# Mutating an antibody Fv against phosphocarrier protein NPr

The target is phosphocarrier protein NPr from Pseudomonadota.

NPr sequence: MTPTKQKLKIVNIKGLHARASAKLVEVVESFDAEATVSHDGQSANADSIMGLLMLAASNGSIIEVETRGPDADALGHAIAALVADKFGEGD

Starting Fv: VH: QVQLQESGPGLVKPSETLSLTCTVSGFSVTFKIWHWVRQAPGKGLEWLGVIIGGEDAIYNTPFTSRLTISVDTSKNQFSLKLSSVTAADTAVYYCARHDDGAFDHWGQGTLVTVSS VL: EIVLTQSPDFQSVTPKEKVTITCRASQSMGNYLHWYQQKPDQSPKLLIKHATTLESGIPSRFSGSGSGTDFTLTINSLEAEDAATYYCQQGKQLPLTFGQGTKLEIK

Predicted starting complex, target first:
């Protein structure tokens, strides 16, 4: 299984705040894979809500997402879709 | 050396607003995540809420309508306001710094008594 | 919300004995479980992060083990100064929660 790595732009108004971070954790935990999210030189495991919140990724920020494990490709696509859908927020 | 110190009135009347301030020294309040935790006399620890980046506050469910946490970056402080207090809000209140899911630094705590 | 249940609630212990405290979570937490010591009239003190990592300055007689839902704090060769209440805390999801506490007293 090949790790995936991609850059995603945060497009929801509130950015990677508590509700968005909780949705990201939920997506990650639905796959047999892991993800690491990076922003401004800091990284967090995507299964940690406090780690994601510490990244302080606001609207317009570029985050780097690395996925790994058996479902790495599917998880990478799901995360990209979630970010593009503004974490389900109707801005 | 990071230090946290709670300050505020030790006695608050029922139905009024409890207001506390945590003064941070040795570290900037803007670079970490800051929590409030309380402990009723003889009881366990209860997480109240967190503030992230000076603006994004998240509260424990029972407190969402009564609790406000805020940051004053110019004074290197963060604060708690709890409205409509009752005797059940009598507790020692702690401020704490977050480090990777844990609380690595705590203030000394301040007892707030809610009484007529 | 994740409920943490500690055992025992209270234990009277003899110095130099091995002491074991358990924390059981209502759902899996990976290793996002932390341990604190609280002495009377003092604030909590972080002992162990992420189930097993000893915090700087904490004596090596303290250790932690476990993952998922079952976690253990061990004190090897108890000292009198270890009389305190011990709390586990989960950092996996909001709201953050604590166990109910385990009080250790010296015999």
């Amino acid at each position: 299984m090949t790790p995936t790595k991609q850059k995603l732009k945060i497009v929801n108004i509130k950015g990677l705040h508590a509700r968005a971070s909780a949705k990201l954790v939920e997506v990650v935990e639905s796959f047999d894979a892991e993800a690491t999210v990076s922003h401004d030189g800091q990284s967090a495991n995507a299964d940690s809500i406090m780690g994601l919140l510490m990244l302080a990724a606001s609207n317009g920020s570029i985050i780097e997402v690395e996925t790994r494990g058996p479902d790495a490709d599917a998880l990478g696509h799901a995360i990209a879709a979630l970010v593009a859908d503004k974490f389900g927020e109707g801005d | 050396q990071v230090q946290l110190q709670e300050s505020g009135p030790g006695l608050v009347k029922p139905s009024e607003t409890l207001s506390l301030t945590c003064t941070v020294s040795g570290f900037s309040v803007t670079f970490k995540i800051w929590h409030w935790v309380r402990q009723a006399p003889g009881k366990g620890l209860e997480w109240l809420g967190v503030i992230i980046g000076g603006e994004d506050a998240i509260y424990n469910t029972p407190f969402t309508s009564r609790l406000t946490i805020s940051v004053d970056t110019s004074k290197n402080q963060f604060s708690l306001k709890l409205s409509s207090v009752t005797a059940a809000d009598t507790a020692v209140y702690y401020c704490a710094r977050h480090d990777d899911g844990a609380f690595d630094h705590w203030g000394q705590g301040t007892l707030v008594t809610v009484s007529s | 919300e994740i409920v943490l249940t500690q055992s025992p609630d209270f234990q009277s212990v003899t110095p130099k004995e091995k002491v074991t405290i358990t924390c059981r979570a209502s759902q899996s937490m990976g290793n996002y479980l932390h341990w604190y010591q609280q002495k009377p009239d003092q604030s909590p003190k972080l002992l162990i992060k992420h189930a097993t990592t000893l915090e700087s300055g904490i004596p090596s007689r303290f250790s932690g083990s476990g993952s998922g839902t079952d976690f253990t704090l061990t004190i090897n060769s108890l000292e009198a100064e270890d009389a305190a209440t011990y709390y586990c805390q989960q950092g996996k999801q909001l709201p953050l929660t604590f166990g109910q506490g385990t009080k250790l007293e010296i015999k």

Nothing here was measured: every structure and every effect on binding is a computer prediction.

## Round 1: VH Lys32

The starting Fv has no reliable pose on NPr, so its contacts are unknown. Is mutating VH lysine 32 to asparagine (CDR-H1, numbering each chain sequentially) deleterious? Yes, predicted binding worsens. With the pose still uncertain, no contact explains why.

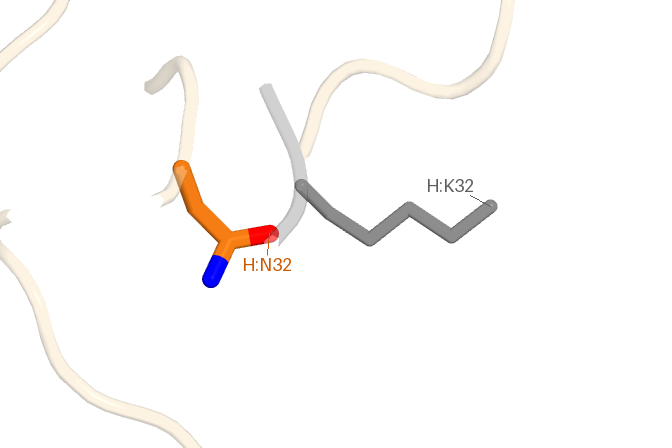
VH lysine 32 to asparagine, old side chain gray and new orange, with no NPr residue (otherwise blue) close enough to draw. Only one of the repeated predictions is pictured each time, with dashes for its possible hydrogen bonds; the text follows the consensus of the predictions, so the two can differ.

## Round 2: VL Tyr32

This CDR-L1 residue also has no assignable partners. Should VL tyrosine 32 to leucine go forward? No, it seems to undermine predicted binding. The pose remains unresolved, as does the cause.

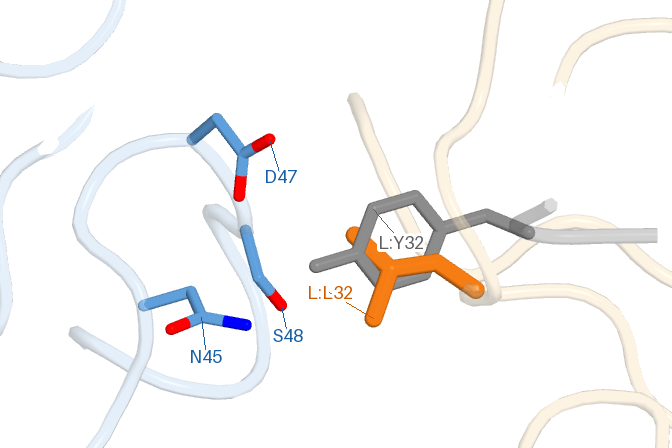
VL tyrosine 32 to leucine, with NPr Asn45, Asp47 and Ser48.

## Round 3: VH His98

Contacts are equally uncertain in CDR-H3. Does predicted binding rise after mutating VH histidine 98 to aspartate? Yes, sharply, and this variant becomes the parent for further mutations. A credible pose appears, with VH Asp98 against NPr Met50. Methionine offers no charge to pair with, so the smaller, acidic residue may instead help the loop settle.

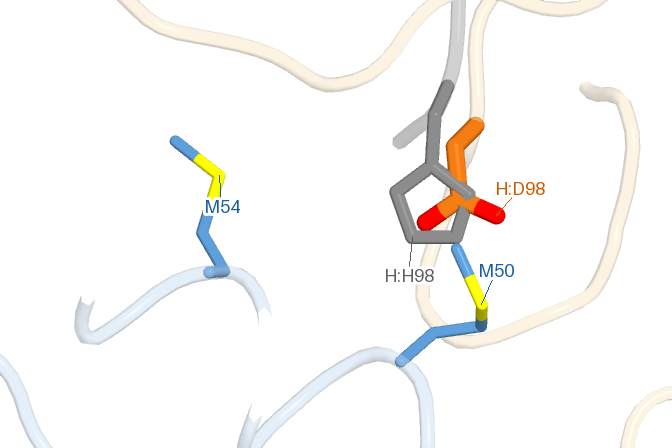
VH histidine 98 to aspartate, with NPr Met50 and Met54.

## Round 4: VH Phe31

In CDR-H1, this ring only grazes NPr Met54. Is VH phenylalanine 31 to valine deleterious? No, it is predicted to be neutral, and the parent stays. Valine grazes the same residue, while VL Leu94 gains packing against NPr Ile49. The ring appears dispensable.

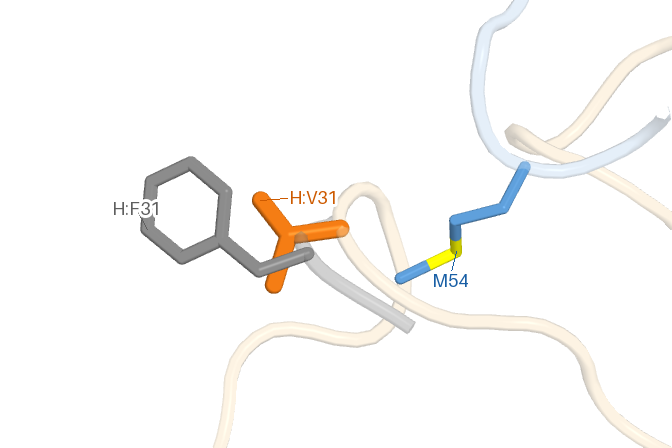
VH phenylalanine 31 to valine, with NPr Met54.

## Round 5: VH Gly53

This CDR-H2 glycine makes no consistent contact. Should VH glycine 53 to lysine go forward? Yes, it seems to boost predicted binding, and it joins the parent. Lysine lies against NPr Met54 and hydrogen-bonds to its backbone, probably benefiting from a reach that glycine lacks.

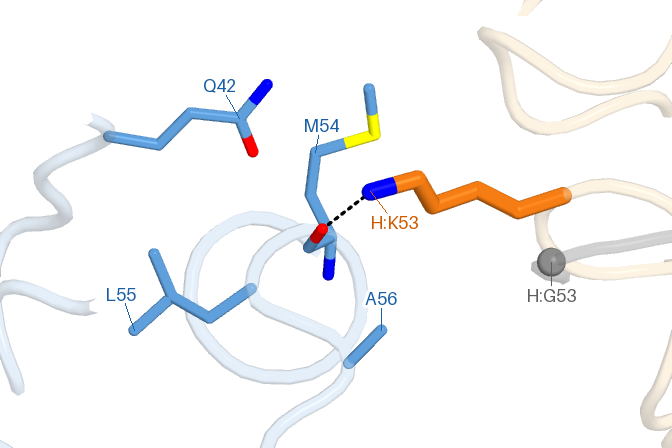
VH glycine 53 to lysine, with NPr Gln42, Met54, Leu55 and Ala56.

## Round 6: VH Ile33 and Gly101

VH Ile33 (CDR-H1) rests on NPr Met50 and Met54, while VH Gly101 (CDR-H3) brushes Met50. Is mutating isoleucine 33 to tryptophan with glycine 101 to methionine deleterious? Yes, severely so in the prediction. No reliable pose survives. Added bulk may crowd the target's methionines, though either mutation could be responsible.

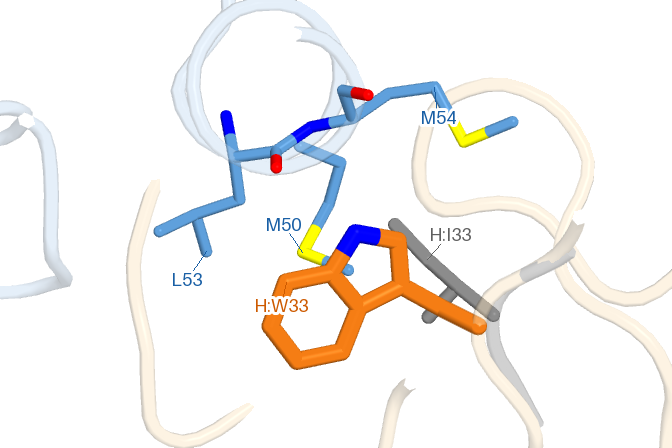
VH isoleucine 33 to tryptophan, overlaid on the parent's pose, with NPr Met50, Leu53 and Met54.

## Round 7: VH Ile33 and Asp98

Both residues contact NPr Met50, and the isoleucine also meets Met54. Does predicted binding rise after VH isoleucine 33 to valine plus aspartate 98 to proline? No, it falls steeply. The pose again becomes uncertain. Valine may weaken packing, or proline may distort CDR-H3; the pair cannot tell us which.

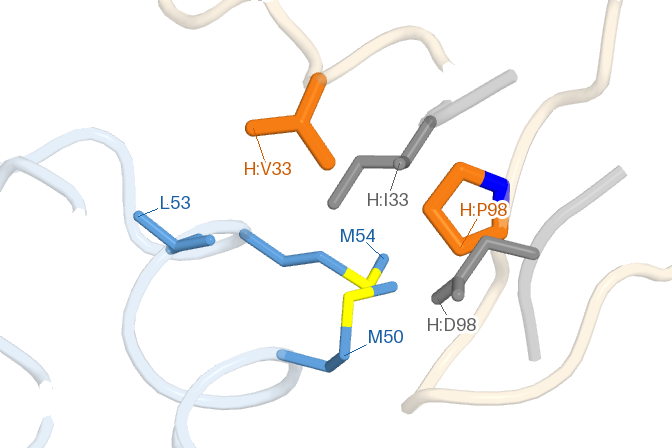
VH isoleucine 33 to valine and aspartate 98 to proline, with NPr Met50, Leu53 and Met54.

## Round 8: VL Gly91 and Gln93

Both CDR-L3 residues skim NPr Ile49. Should VL glycine 91 to tyrosine and glutamine 93 to valine go forward? No, together they seem to undermine predicted binding badly. Both still skim Ile49, and tyrosine also brushes NPr Met50. However, VH Asp98 loses its Met50 packing and VH Asp100 its hydrogen bond to NPr Ser48, suggesting that CDR-H3 is displaced.

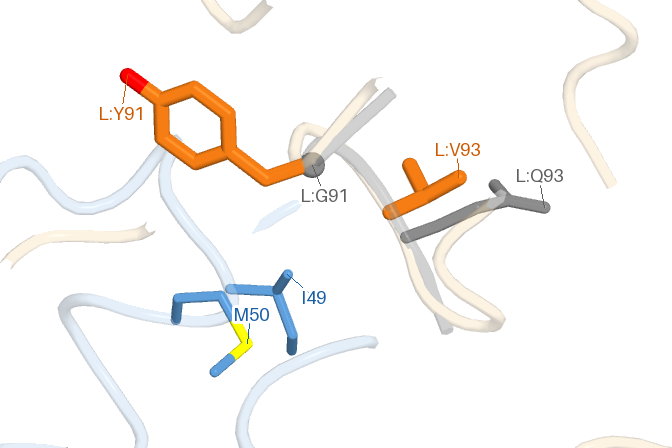
VL glycine 91 to tyrosine and glutamine 93 to valine, with NPr Ile49 and Met50.

## Round 9: VL Leu94

This CDR-L3 leucine lightly touches NPr Ala18, Met50 and Leu53. Does predicted binding rise after VL leucine 94 to serine? No, it drops sharply. Serine just reaches NPr Ile49, and Met50 packs against VL Leu96 instead of VH Ile33. Despite its light contacts, leucine's hydrophobic bulk may keep the interface aligned.

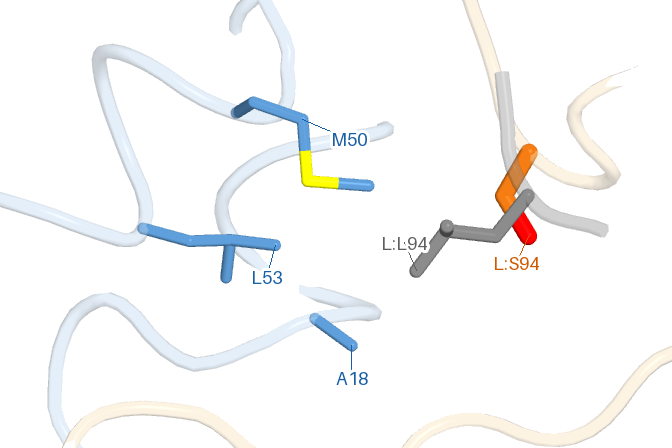
VL leucine 94 to serine, with NPr Ala18, Met50 and Leu53.

## Round 10: VH Ile52

This CDR-H2 residue sits against NPr Leu53. Is VH isoleucine 52 to methionine deleterious? Yes, modelled binding weakens. Methionine keeps that contact and adds NPr Ala56, while VH Lys53 loses its hydrogen bond to the target's Met54 backbone. A longer, unbranched side chain may fit this loop less well.

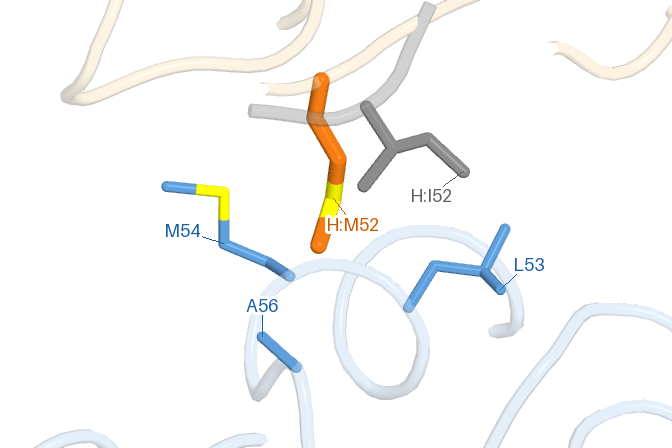
VH isoleucine 52 to methionine, with NPr Leu53, Met54 and Ala56.

## Round 11: VL Lys92

This CDR-L3 lysine forms a salt bridge with NPr Glu29 and a hydrogen bond to the backbone of NPr Asp47. Should VL lysine 92 to leucine go forward? No, predicted binding suffers greatly. Leucine lies against NPr Val25 and Glu29, but that packing apparently cannot replace a charged amine's interactions.

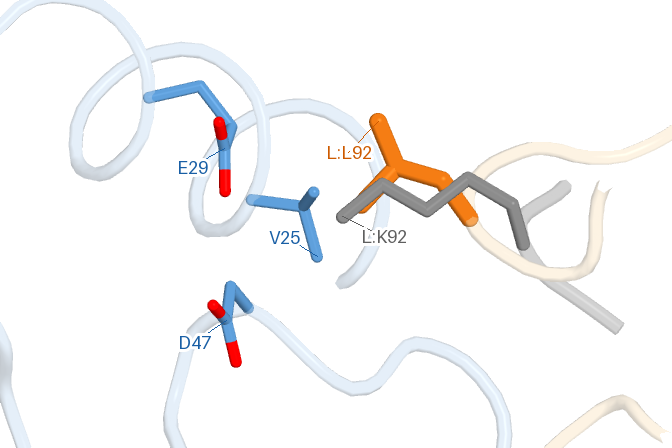
VL lysine 92 to leucine, with NPr Val25, Glu29 and Asp47.

## Round 12: VH Lys32

In the current parent, this lysine grazes NPr Met54. Does predicted binding rise after VH lysine 32 to arginine? No, it stays about flat, and the parent stands. Arginine finds no stable partner, and Met54 loses its VH Ile33 packing and VH Lys53 hydrogen bond. The contacts do not explain why this costs so little.

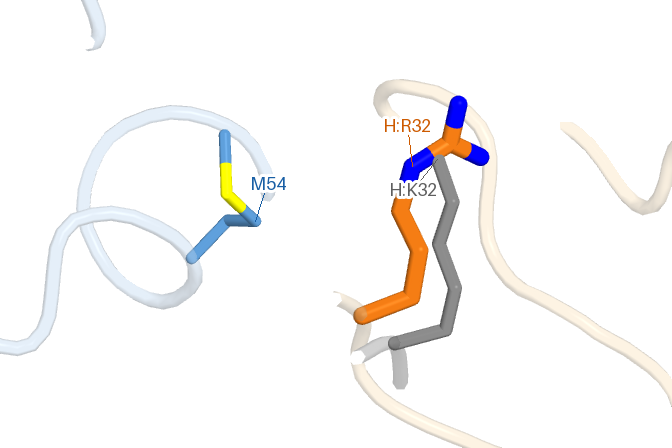
VH lysine 32 to arginine, with NPr Met54.

## Round 13: VH Lys32 and Asp56

VH Lys32 brushes NPr Met54, while VH Asp56 (CDR-H2) has no lasting contact. Is lysine 32 to asparagine with aspartate 56 to glutamate deleterious? No, the pair is predicted to be advantageous, and both enter the parent.

Asparagine still only brushes Met54, but glutamate packs against NPr His17 and hydrogen-bonds to the backbone of NPr Ala18. Its extra methylene plausibly supplies the reach, although neither mutation is tested alone in this background.

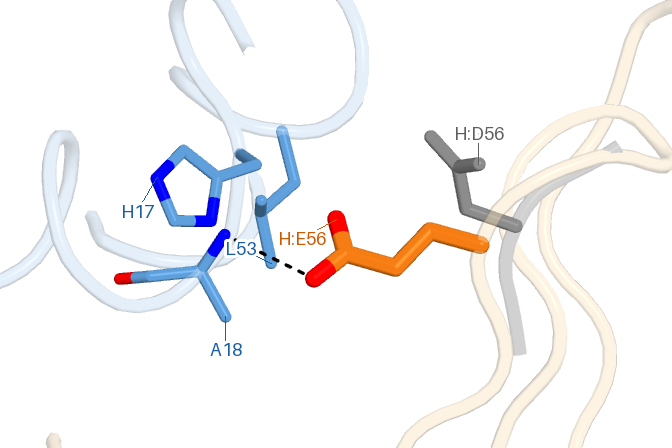
VH aspartate 56 to glutamate, with NPr His17, Ala18 and Leu53.

## Round 14: VH Asp98 and Asp100

In CDR-H3, VH Asp98 meets NPr Met50, and VH Asp100 hydrogen-bonds to NPr Ser48 and the Gly51 backbone. Should aspartate 98 to tyrosine and aspartate 100 to phenylalanine go forward? No, they seem to undermine predicted binding severely.

Tyrosine stays on Met50, joined by VL Leu96, while phenylalanine lies against NPr Gln42, Met54 and Leu55. Trading hydrogen bonds for packing may be costly, but the mutations' effects cannot be separated.

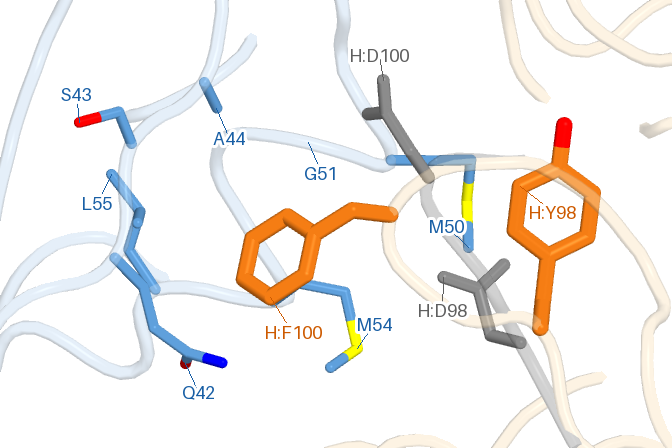
VH aspartate 98 to tyrosine and aspartate 100 to phenylalanine, with the parent overlaid on the new pose near NPr Gln42, Met50, Gly51, Met54 and Leu55.

## Round 15: VH Glu56 and Asp100

VH Glu56 engages NPr His17 and Ala18, and VH Asp100 holds NPr Ser48 and Gly51. Does predicted binding rise after glutamate 56 to tyrosine plus aspartate 100 to lysine? No, it falls a long way. Tyrosine keeps only His17, and lysine merely grazes NPr Met50. VH Lys53 gains a hydrogen bond to NPr Gln42, probably too little to replace those of the two carboxylates.

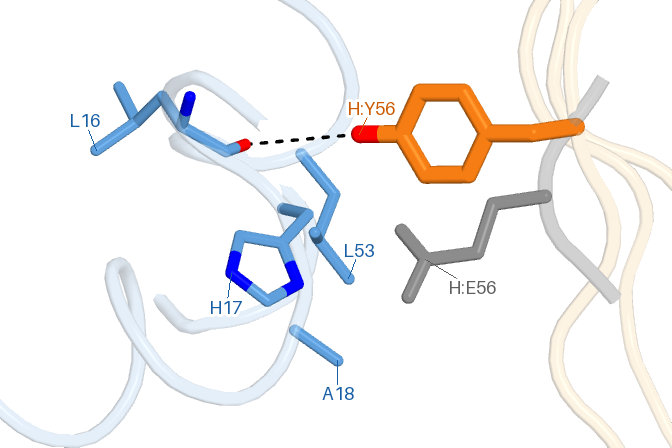
VH glutamate 56 to tyrosine, with NPr Leu16, His17, Ala18 and Leu53.

## Round 16: VH Glu56

This glutamate rests on NPr His17 and bonds to the Ala18 backbone. Is VH glutamate 56 to phenylalanine deleterious? Yes, computed binding declines. The ring settles on NPr Leu53 instead, and VH Asp100 loses its bond to NPr Gly51. The position seems to favor a hydrogen-bond acceptor with glutamate's reach.

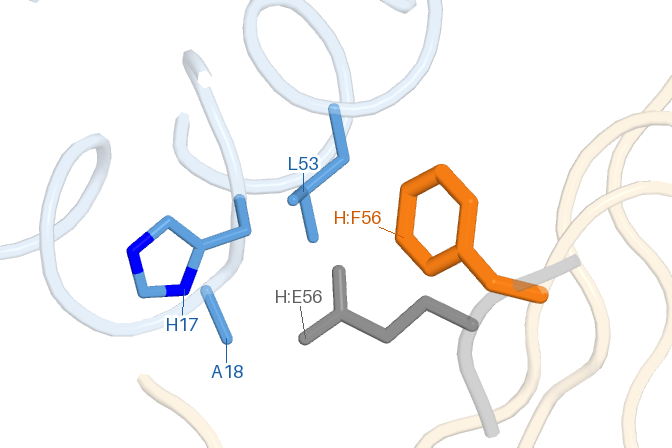
VH glutamate 56 to phenylalanine, with NPr His17, Ala18 and Leu53.

## Round 17: VH Ile52

The parent's isoleucine still leans on NPr Leu53. Should VH isoleucine 52 to threonine go forward? It is optional: predicted binding seems unaffected, and the parent is retained. Threonine keeps the contact, while VH Asn32, Lys53 and Glu56 gain packing against NPr Ala18's neighborhood and beyond, meeting Met54, Ala56 and Ala18 respectively. Unlike methionine, threonine shares isoleucine's beta branching, which may explain the tolerance.

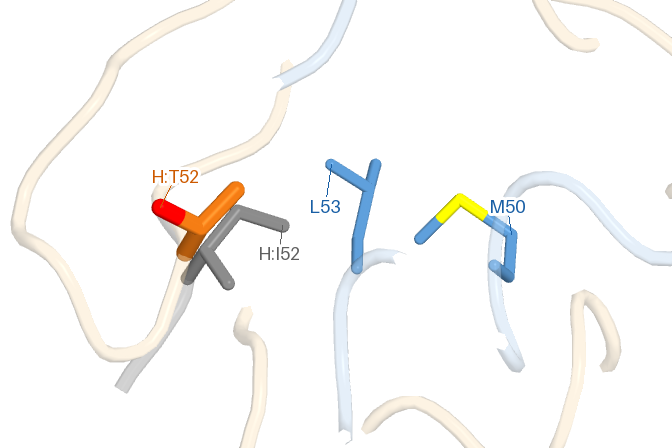
VH isoleucine 52 to threonine, with NPr Met50 and Leu53.

## What NPr wants from a binder

The best design comes from round 13 and ranks far above the start, with a confidently predicted interface. Its mutations are all in VH: lysine 32 to asparagine, glycine 53 to lysine, aspartate 56 to glutamate and histidine 98 to aspartate.

Final Fv: VH: QVQLQESGPGLVKPSETLSLTCTVSGFSVTFNIWHWVRQAPGKGLEWLGVIIKGEEAIYNTPFTSRLTISVDTSKNQFSLKLSSVTAADTAVYYCARDDDGAFDHWGQGTLVTVSS VL: EIVLTQSPDFQSVTPKEKVTITCRASQSMGNYLHWYQQKPDQSPKLLIKHATTLESGIPSRFSGSGSGTDFTLTINSLEAEDAATYYCQQGKQLPLTFGQGTKLEIK

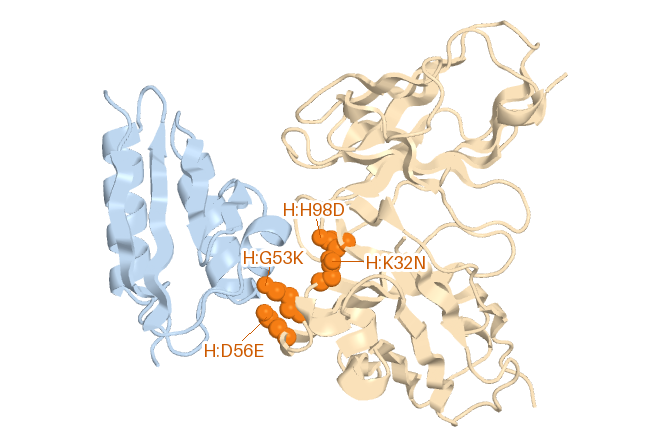
The final complex, with NPr pale blue, the Fv pale orange and side chains that differ from the start as orange spheres.

The predictions favor moderately sized side chains over NPr's helical patch of Ile49, Met50, Leu53 and Met54. These are hydrophobic VH Ile33 and VL Leu94, a beta-branched residue at VH 52, and VH Asp98, which brings the largest gain.

Around that patch, they favor specific polar partners. VL Lys92 pairs with NPr Glu29, VH Asp100 bonds to NPr Ser48 and Gly51, and VH Lys53 and Glu56 reach the target's backbone at Met54 and Ala18. VL Tyr32 adds a hydrogen bond to NPr Asp47, and VH Ile58 covers NPr Ala18.

They disfavor replacing the charged contacts with aromatic or greasy residues, shrinking VL Leu94 to serine, and combinations that add bulk near NPr Met50. Extra packing alone is no sign of better predicted binding.